# Minibinder design against a pyridoxamine 5'-phosphate oxidase family protein

The target was a pyridoxamine 5'-phosphate oxidase family protein from Phycisphaerales.

Target sequence: MNLKDYFSQAQGLGVLATSDANGHVDVALYATPHIVDENTIGLIMRPRRSLDNIQKNPQAAYLFIEKTEGYKGVRLYLEKSGQENDPEKIHQLRRSHHGGDEERATLVYFSVTEVRPLVGDKTT

Starting minibinder: GISDREREMFALLARLIQLMLEKMSNEELEEYADIVGDLIEDPETEEDYEDAIRTLRELIEWLESQ

Folding the sequences together gives this model.
Amino acid sequence: MNLKDYFSQAQGLGVLATSDANGHVDVALYATPHIVDENTIGLIMRPRRSLDNIQKNPQAAYLFIEKTEGYKGVRLYLEKSGQENDPEKIHQLRRSHHGGDEERATLVYFSVTEVRPLVGDKTT
Amino acid sequence: GISDREREMFALLARLIQLMLEKMSNEELEEYADIVGDLIEDPETEEDYEDAIRTLRELIEWLESQ
Repeated sequence: MNLKDYFSQAQGLGVLATSDANGHVDVALYATPHIVDENTIGLIMRPRRSLDNIQKNPQAAYLFIEKTEGYKGVRLYLEKSGQENDPEKIHQLRRSHHGGDEERATLVYFSVTEVRPLVGDKTT
Repeated sequence: GISDREREMFALLARLIQLMLEKMSNEELEEYADIVGDLIEDPETEEDYEDAIRTLRELIEWLESQ
């Protein structure tokens, strides 16, 4: 799957799953990711539990649900690969402005290690 | 306990996501994903969870009324 082409057309909502070093999980809502290259996405994260988790455990999963009917979407399996804290650079990348503080946001880069469809397994 | 609050919060979140996908524009989805994300990401006390639960219920009621 070409992630840039997919997310350039996709409309929907995402959920990021993270965990701390002890395996305590957290989930958070995110809009469509920024596509850095064919195997790298970026998420603009605020200083909350998910950001703290990913700094202690780089493994994450991102579940994206398309607006369209039919249970369409993708699951991305992720590993943190870097970050960017410059507020000016982060501001230039944002597609919507919700009144949050860019100065406290972190752009976190993730390598995409696996791509699965949202409904990838047979009935359980 | 807090785990019961957390379970209730995520149940409401699941309903809210369904309504958001059904009723919101893409522009609204991007805005409200961030707002709701901030609301649910880092509750620590039972009061934090109760506040989140109350706001989620209000959003659900608003969307159901549309």

All structures and outcomes described here were computational predictions, not measurements.

## 1. F10->Y/G37->S

In the binder's first helix, F10 packed against target V27; in its second, G37 had no steady contact. Compared with the starting design, the variant was predicted to be far better, and it became the working design.

Y10 only grazed target V27, while S37 hydrogen-bonded to the backbone of target L29. A small hydroxyl anchoring the helix to a target strand plausibly explained the gain, though neither replacement was tested alone.

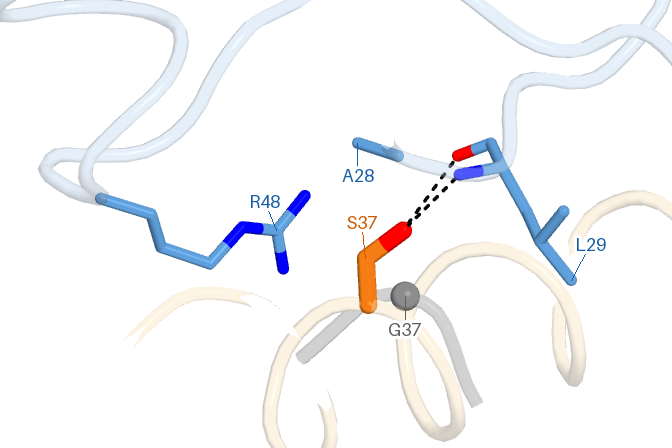
G37->S beside target A28, L29 and R48, with the old side chain gray, the new one orange and target residues blue. The close-ups each come from a single predicted structure, whose polar contacts are dashed; the text follows the consensus of the predictions, so the two can differ.

## 2. E6->R/L29->M

Binder E6, in helix 1, made no lasting contact, while binder L29, in helix 2, rested on target G12, L13 and K67. Predicted binding went up, and both replacements were carried forward.

R6 stayed clear of the target, M29 kept the same partners, and binder L13 now packed on target L29. Flexible methionine may have fitted the surface better, but the contacts did not settle the cause.

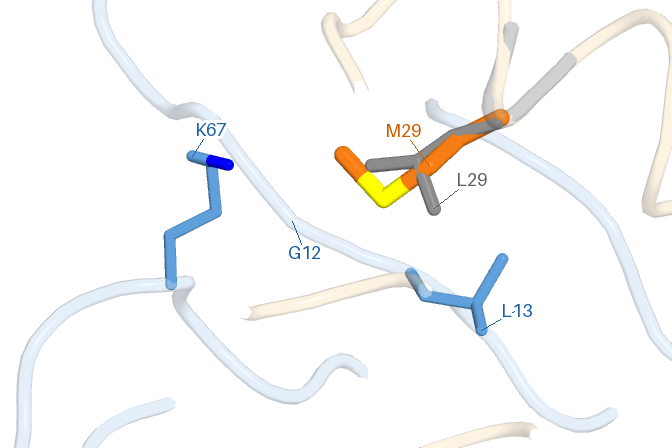
L29->M with target G12, L13 and K67.

## 3. L13->G/A33->R

Binder L13 in helix 1 touched target L29, and A33 in helix 2 lay against target L29 and Y30. Introduced into the working design, the pair produced a large loss in predicted binding.

G13 lost contact, R33 additionally reached target A31, and binder M20 came away from target L29. Glycine may have weakened the helix and its packing, while arginine may have crowded a close approach.

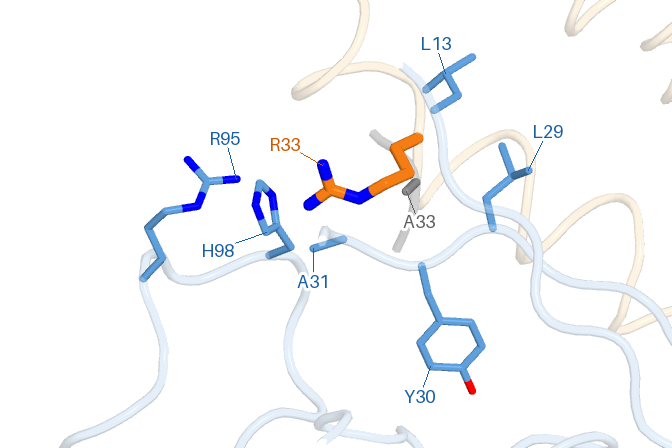
A33->R among target L13, L29, Y30, A31, R95 and H98.

## 4. L13->V/E41->Q

Binder L13 rested on target L29. E41, late in helix 2, formed a salt bridge with target R48, hydrogen-bonded to R49 and S50, and packed on A28, close to the like-charged D26. The result was poorer predicted binding.

V13 scarcely reached target L29. Q41 kept the hydrogen bonds but lost the salt bridge. Either loss could have mattered, and removing the repulsion from target D26 evidently did not make up the difference.

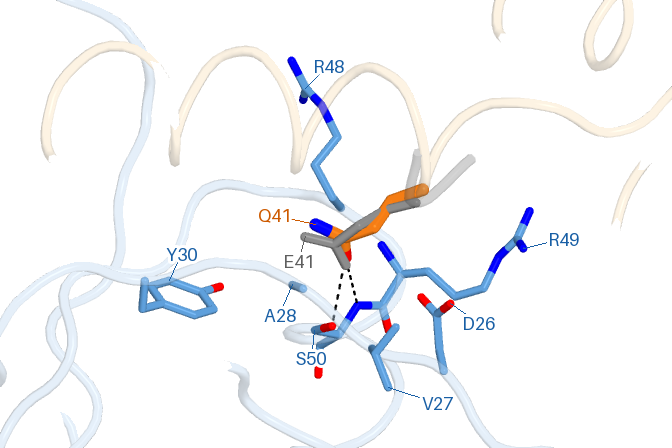
E41->Q with target D26, A28, R48, R49 and S50.

## 5. D38->Y/I40->V

In binder helix 2, D38 formed salt bridges with target R46 and R48, and I40 brushed target V27 and A28. The replacements sharply weakened predicted affinity.

Y38 merely packed against target R48, V40 lost contact, and binder M20 and L21 lost some packing. A bulky neutral ring may have suited the arginine pair poorly, although the shorter side chain at 40 could also have contributed.

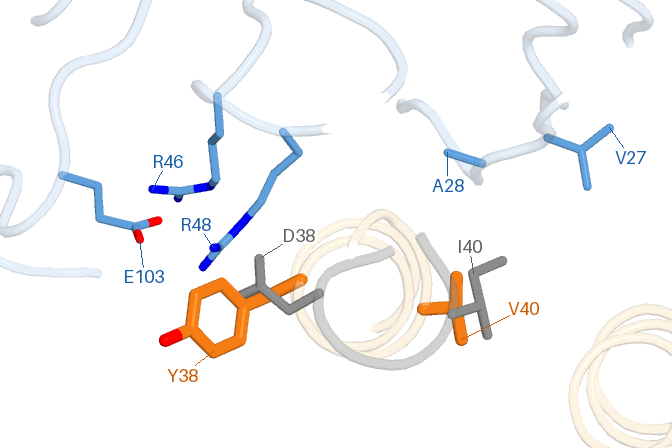
D38->Y/I40->V near target V27, A28, R46 and R48.

## 6. I17->F/I40->Y

Binder I17, in helix 1, packed against target L13 and L29, while I40 lightly touched target V27 and A28. The variant was predicted to be a much weaker binder.

No reliable bound arrangement emerged, so its contacts could not be read. Two new aromatic rings may have been too much for the available space.

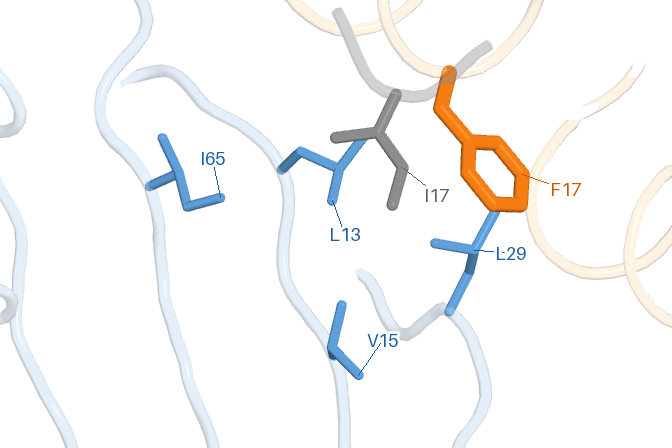
I17->F with target L13, V15, L29 and I65.

## 7. M29->L/S37->D

Binder M29 lay on target G12, L13 and K67, and S37 hydrogen-bonded to the backbone of target L29. Against the working design, the pair was predicted to be far worse.

The restored leucine no longer reached target L13. D37 kept a backbone hydrogen bond and pressed on target A28 and L29, but binder L13, I17 and M20 all lost their packing on that leucine. A larger, charged group at 37 may have displaced the hydrophobic face.

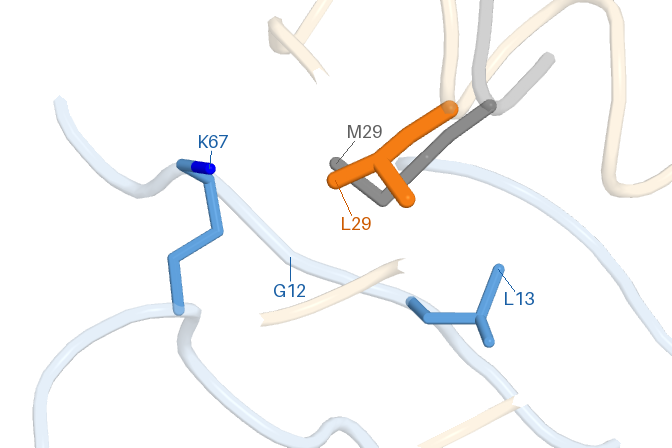
M29->L with target G12, L13 and K67.

## 8. A33->E/E41->Q

Binder A33 sat against target L29 and Y30, while E41 paired with target R48 and hydrogen-bonded to R49 and S50. Predicted binding fell steeply.

E33 touched target L13 instead of alanine's partners, and Q41 lost the salt bridge and the bond to target R49. As the drop exceeded that of variant 4, which shared Q41, a carboxylate on this hydrophobic patch probably added to the cost.

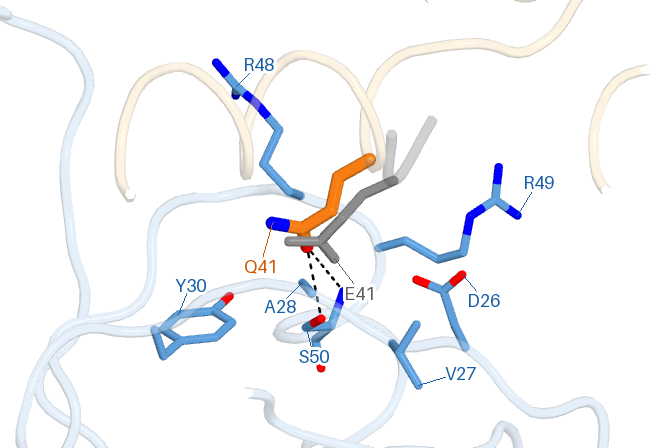
E41->Q beside target D26, A28, R48, R49 and S50.

## 9. L13->F/D34->F

Binder L13 contacted target L29. D34, in helix 2, made salt bridges with target R46 and R48 and a backbone hydrogen bond with R48. In the working design, these replacements produced a large predicted loss of binding.

F13 still packed on target L29. F34 rested on target R46 and G99 without the polar bonds, and binder E41 also lost its salt bridge. Removing an acid from this basic patch seemed the likelier cause.

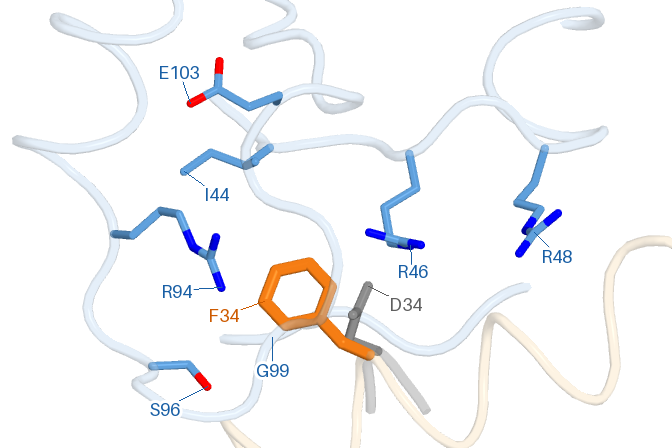
D34->F among target R46, R48, R94 and G99.

## 10. E31->I/E41->V

Binder E31, in helix 2, only skimmed target S96 and H98, whereas E41 engaged target A28, R48, R49 and S50. The outcome was much poorer predicted binding.

Neither new residue held a steady contact. Valine could supply neither glutamate's charge nor its side-chain hydrogen bonds, so position 41 probably accounted for more of the loss.

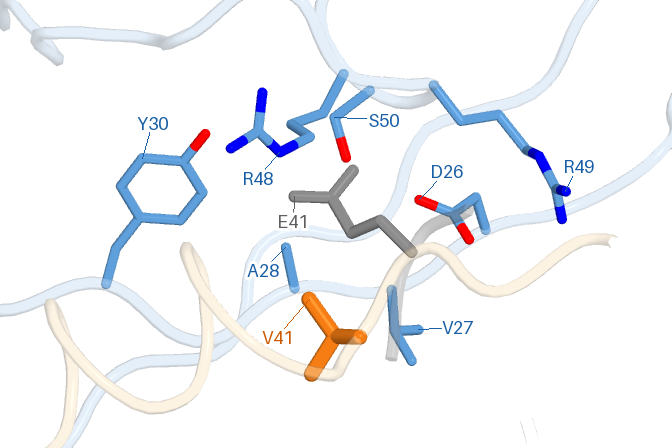
E41->V with target D26, A28, R48, R49 and S50.

## 11. V36->L/S37->E

These neighbors in binder helix 2 both met target L29, V36 by packing and S37 through a hydrogen bond to its backbone. The pair greatly weakened predicted affinity.

The complex could not be modelled with confidence. Both side chains had grown, which, together with variant 7, suggested little room for bulk or charge against this strand.

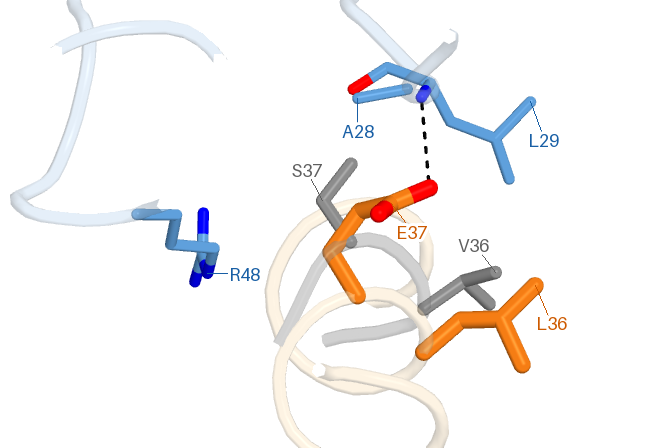
V36->L/S37->E near target A28, L29 and R48.

## 12. L13->F/I17->V

In binder helix 1, L13 touched target L29, and I17 touched both target L13 and L29. The variant was predicted to be about as good a binder, and the working design stayed unchanged.

Both new residues packed on target L29, though V17 fell short of target L13. The larger and smaller hydrophobes may have offset each other. Tolerance of F13 here pointed further toward D34->F as the problem in variant 9.

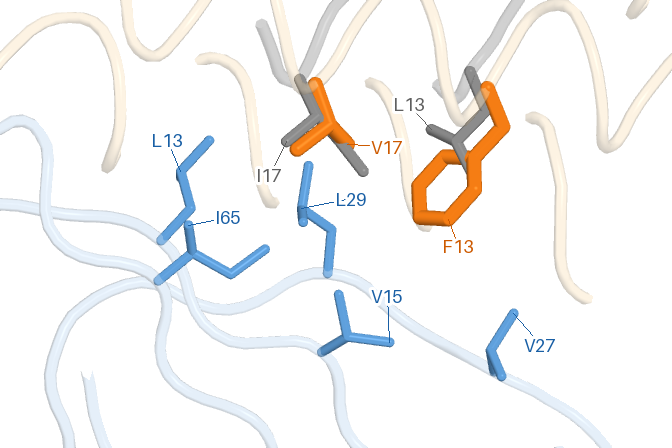
L13->F/I17->V with target L13, V15, V27, L29 and I65.

## 13. M20->F/M29->H

Binder M20, in helix 1, covered target L13 and L29, while M29 lay on target G12, L13 and K67. Relative to the working design, the prediction was far worse.

F20 kept both partners. H29 hydrogen-bonded to the backbone of target G12 but left K67, and binder A33, D34 and D42 each lost an interaction. Rigid rings in place of flexible methionines may have shifted how helix 2 sat.

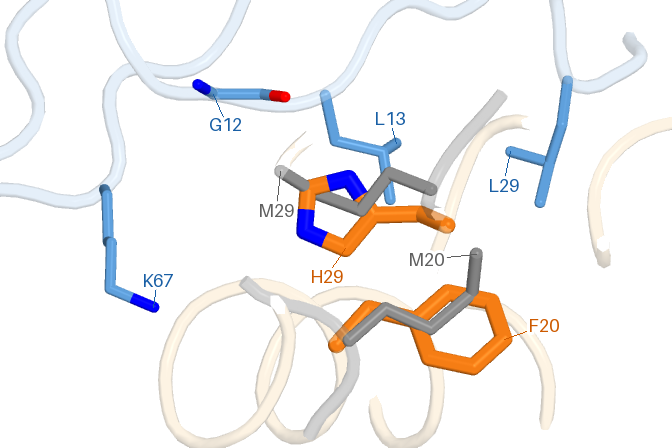
M20->F/M29->H with target G12, L13, L29 and K67.

## 14. E22->Q/I40->T

Both binder residues were peripheral, with E22 of helix 1 grazing target K67 and I40 grazing target V27 and A28. Predicted binding went down.

Q22 still brushed the lysine, T40 lost contact, and binder D38 lost its salt bridge to target R46. Such light contacts explained little, though isoleucine may have supported the helix's position, or glutamate may have attracted the lysine.

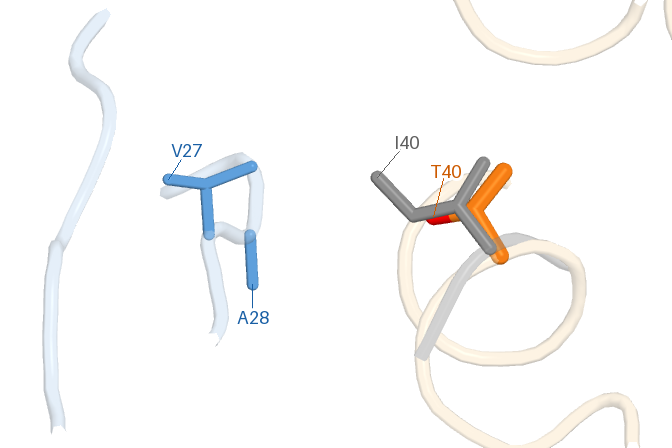
I40->T beside target V27 and A28.

## 15. L13->Q/D42->N

Binder L13 packed on target L29. D42, in the loop after helix 2, touched target R48 and hydrogen-bonded to the backbone of R49. The pair produced essentially no net change in predicted binding and was not kept.

Q13 retained the packing and bonded to the backbone of target V27, while N42 only brushed target P47 and R48. Binder R6 and Y10 also engaged target D26. New polar contacts along helix 1 may have balanced those lost near the arginines.

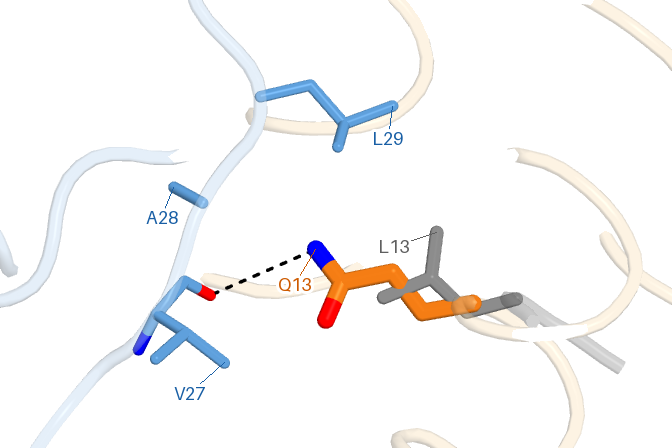
L13->Q with target V27, A28 and L29.

## 16. A33->M/D38->Q

Binder A33 nestled against target L29 and Y30, and D38 paired with target R46 and R48. The result was poorer predicted binding.

M33 spread onto target L13 and A31 as well, while Q38 touched target R48 without a salt bridge. Binder D34 and E41 each lost a bond to that arginine too. Extra bulk at 33 may have disturbed the helix's seating, though the effect of Q38 could not be separated.

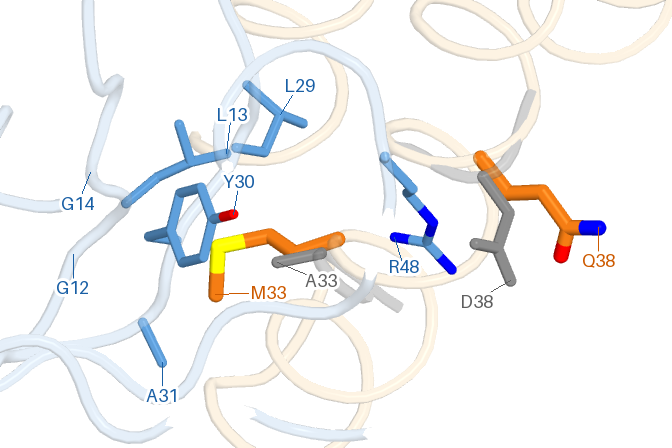
A33->M/D38->Q with target L13, L29, Y30, A31 and R48.

## 17. R5->K/N26->E

Binder R5, in helix 1, had no steady contact. N26, early in helix 2, packed on target Q11 and hydrogen-bonded to the backbone of target A10 and G12. The replacements improved predicted affinity, and this variant became the working design.

K5 remained out of contact. E26 exchanged the backbone bonds for a hydrogen bond to target Q11 and a salt bridge with R95, while binder E27 and E30 gained contacts along target R94 to S96. Engaging this basic loop probably outweighed some lost packing by binder L13, I17 and M29.

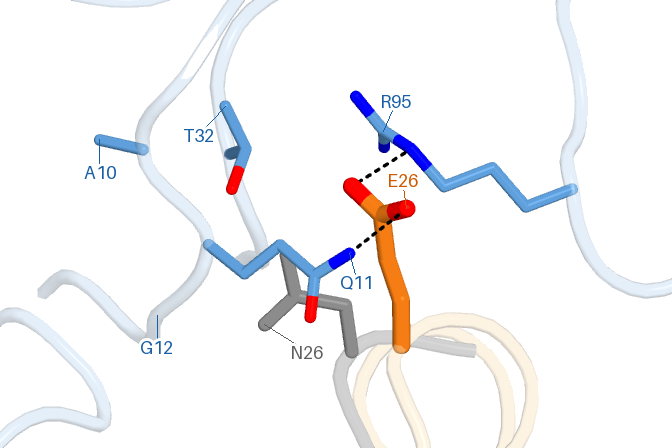
N26->E with target A10, Q11, G12 and R95.

## 18. D34->E/D38->A

Binder D34 formed salt bridges with target R46 and R48 and a backbone hydrogen bond with R48, and D38 now paired with R48 alone. The variant was predicted to bind about equally well and was not adopted.

E34 bridged target R46 and R94, A38 hardly reached R48, and binder E41 lost its salt bridge. The longer acid may have compensated by reaching another arginine. The charge at 38 thus appeared dispensable in this setting.

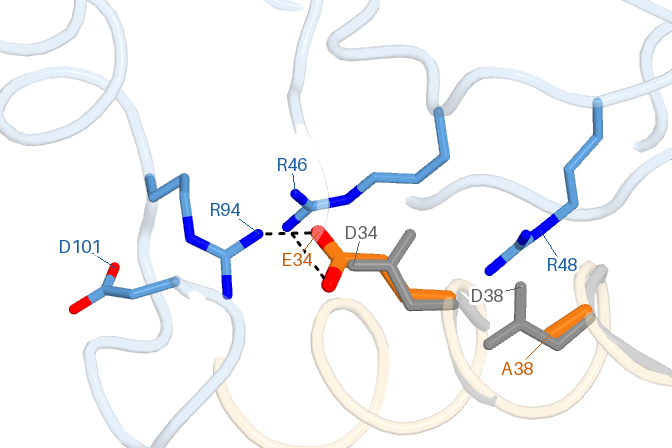
D34->E/D38->A with target R46, R48 and R94.

## The final design and what the target favored

Variant 17 was the best overall, combining R5->K/E6->R/F10->Y/N26->E/L29->M/G37->S. It was predicted to bind far better than the starting design, with a confidently modelled interface.

Final sequence: GISDKRREMYALLARLIQLMLEKMSEEEMEEYADIVSDLIEDPETEEDYEDAIRTLRELIEWLESQ

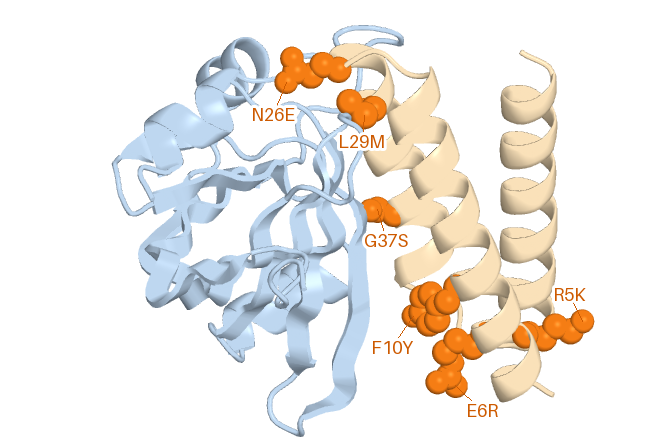
The final complex, with the target pale blue, the binder pale orange and side chains that differ from the start shown as orange spheres.

The predictions favored a closely fitted hydrophobic center over target G12, L13, L29 and Y30, supplied by binder I17, M20, L21, M29, A33 and V36. Small residues suited 33 and 37, with serine at 37 bonding to the target backbone. Every variant that enlarged either position fared worse, as did those with rings at 17, 20 or 29. Binder position 13 tolerated phenylalanine or glutamine, and every variant replacing the lightly contacting I40 lost ground.

Around that center, the predictions favored acids facing the target's arginines: binder E26 and E30 toward R95, aspartate or glutamate at 34 toward R46, and E41 by R48 and S50. Binder position 38 accepted alanine alongside E34, whereas variants with tyrosine or glutamine there were poorer.

Because replacements came in pairs, these preferences remained inferences. Together they argued for keeping the acids at 26, 34 and 41, and for avoiding added bulk or charge where helix 2 lay against target L29.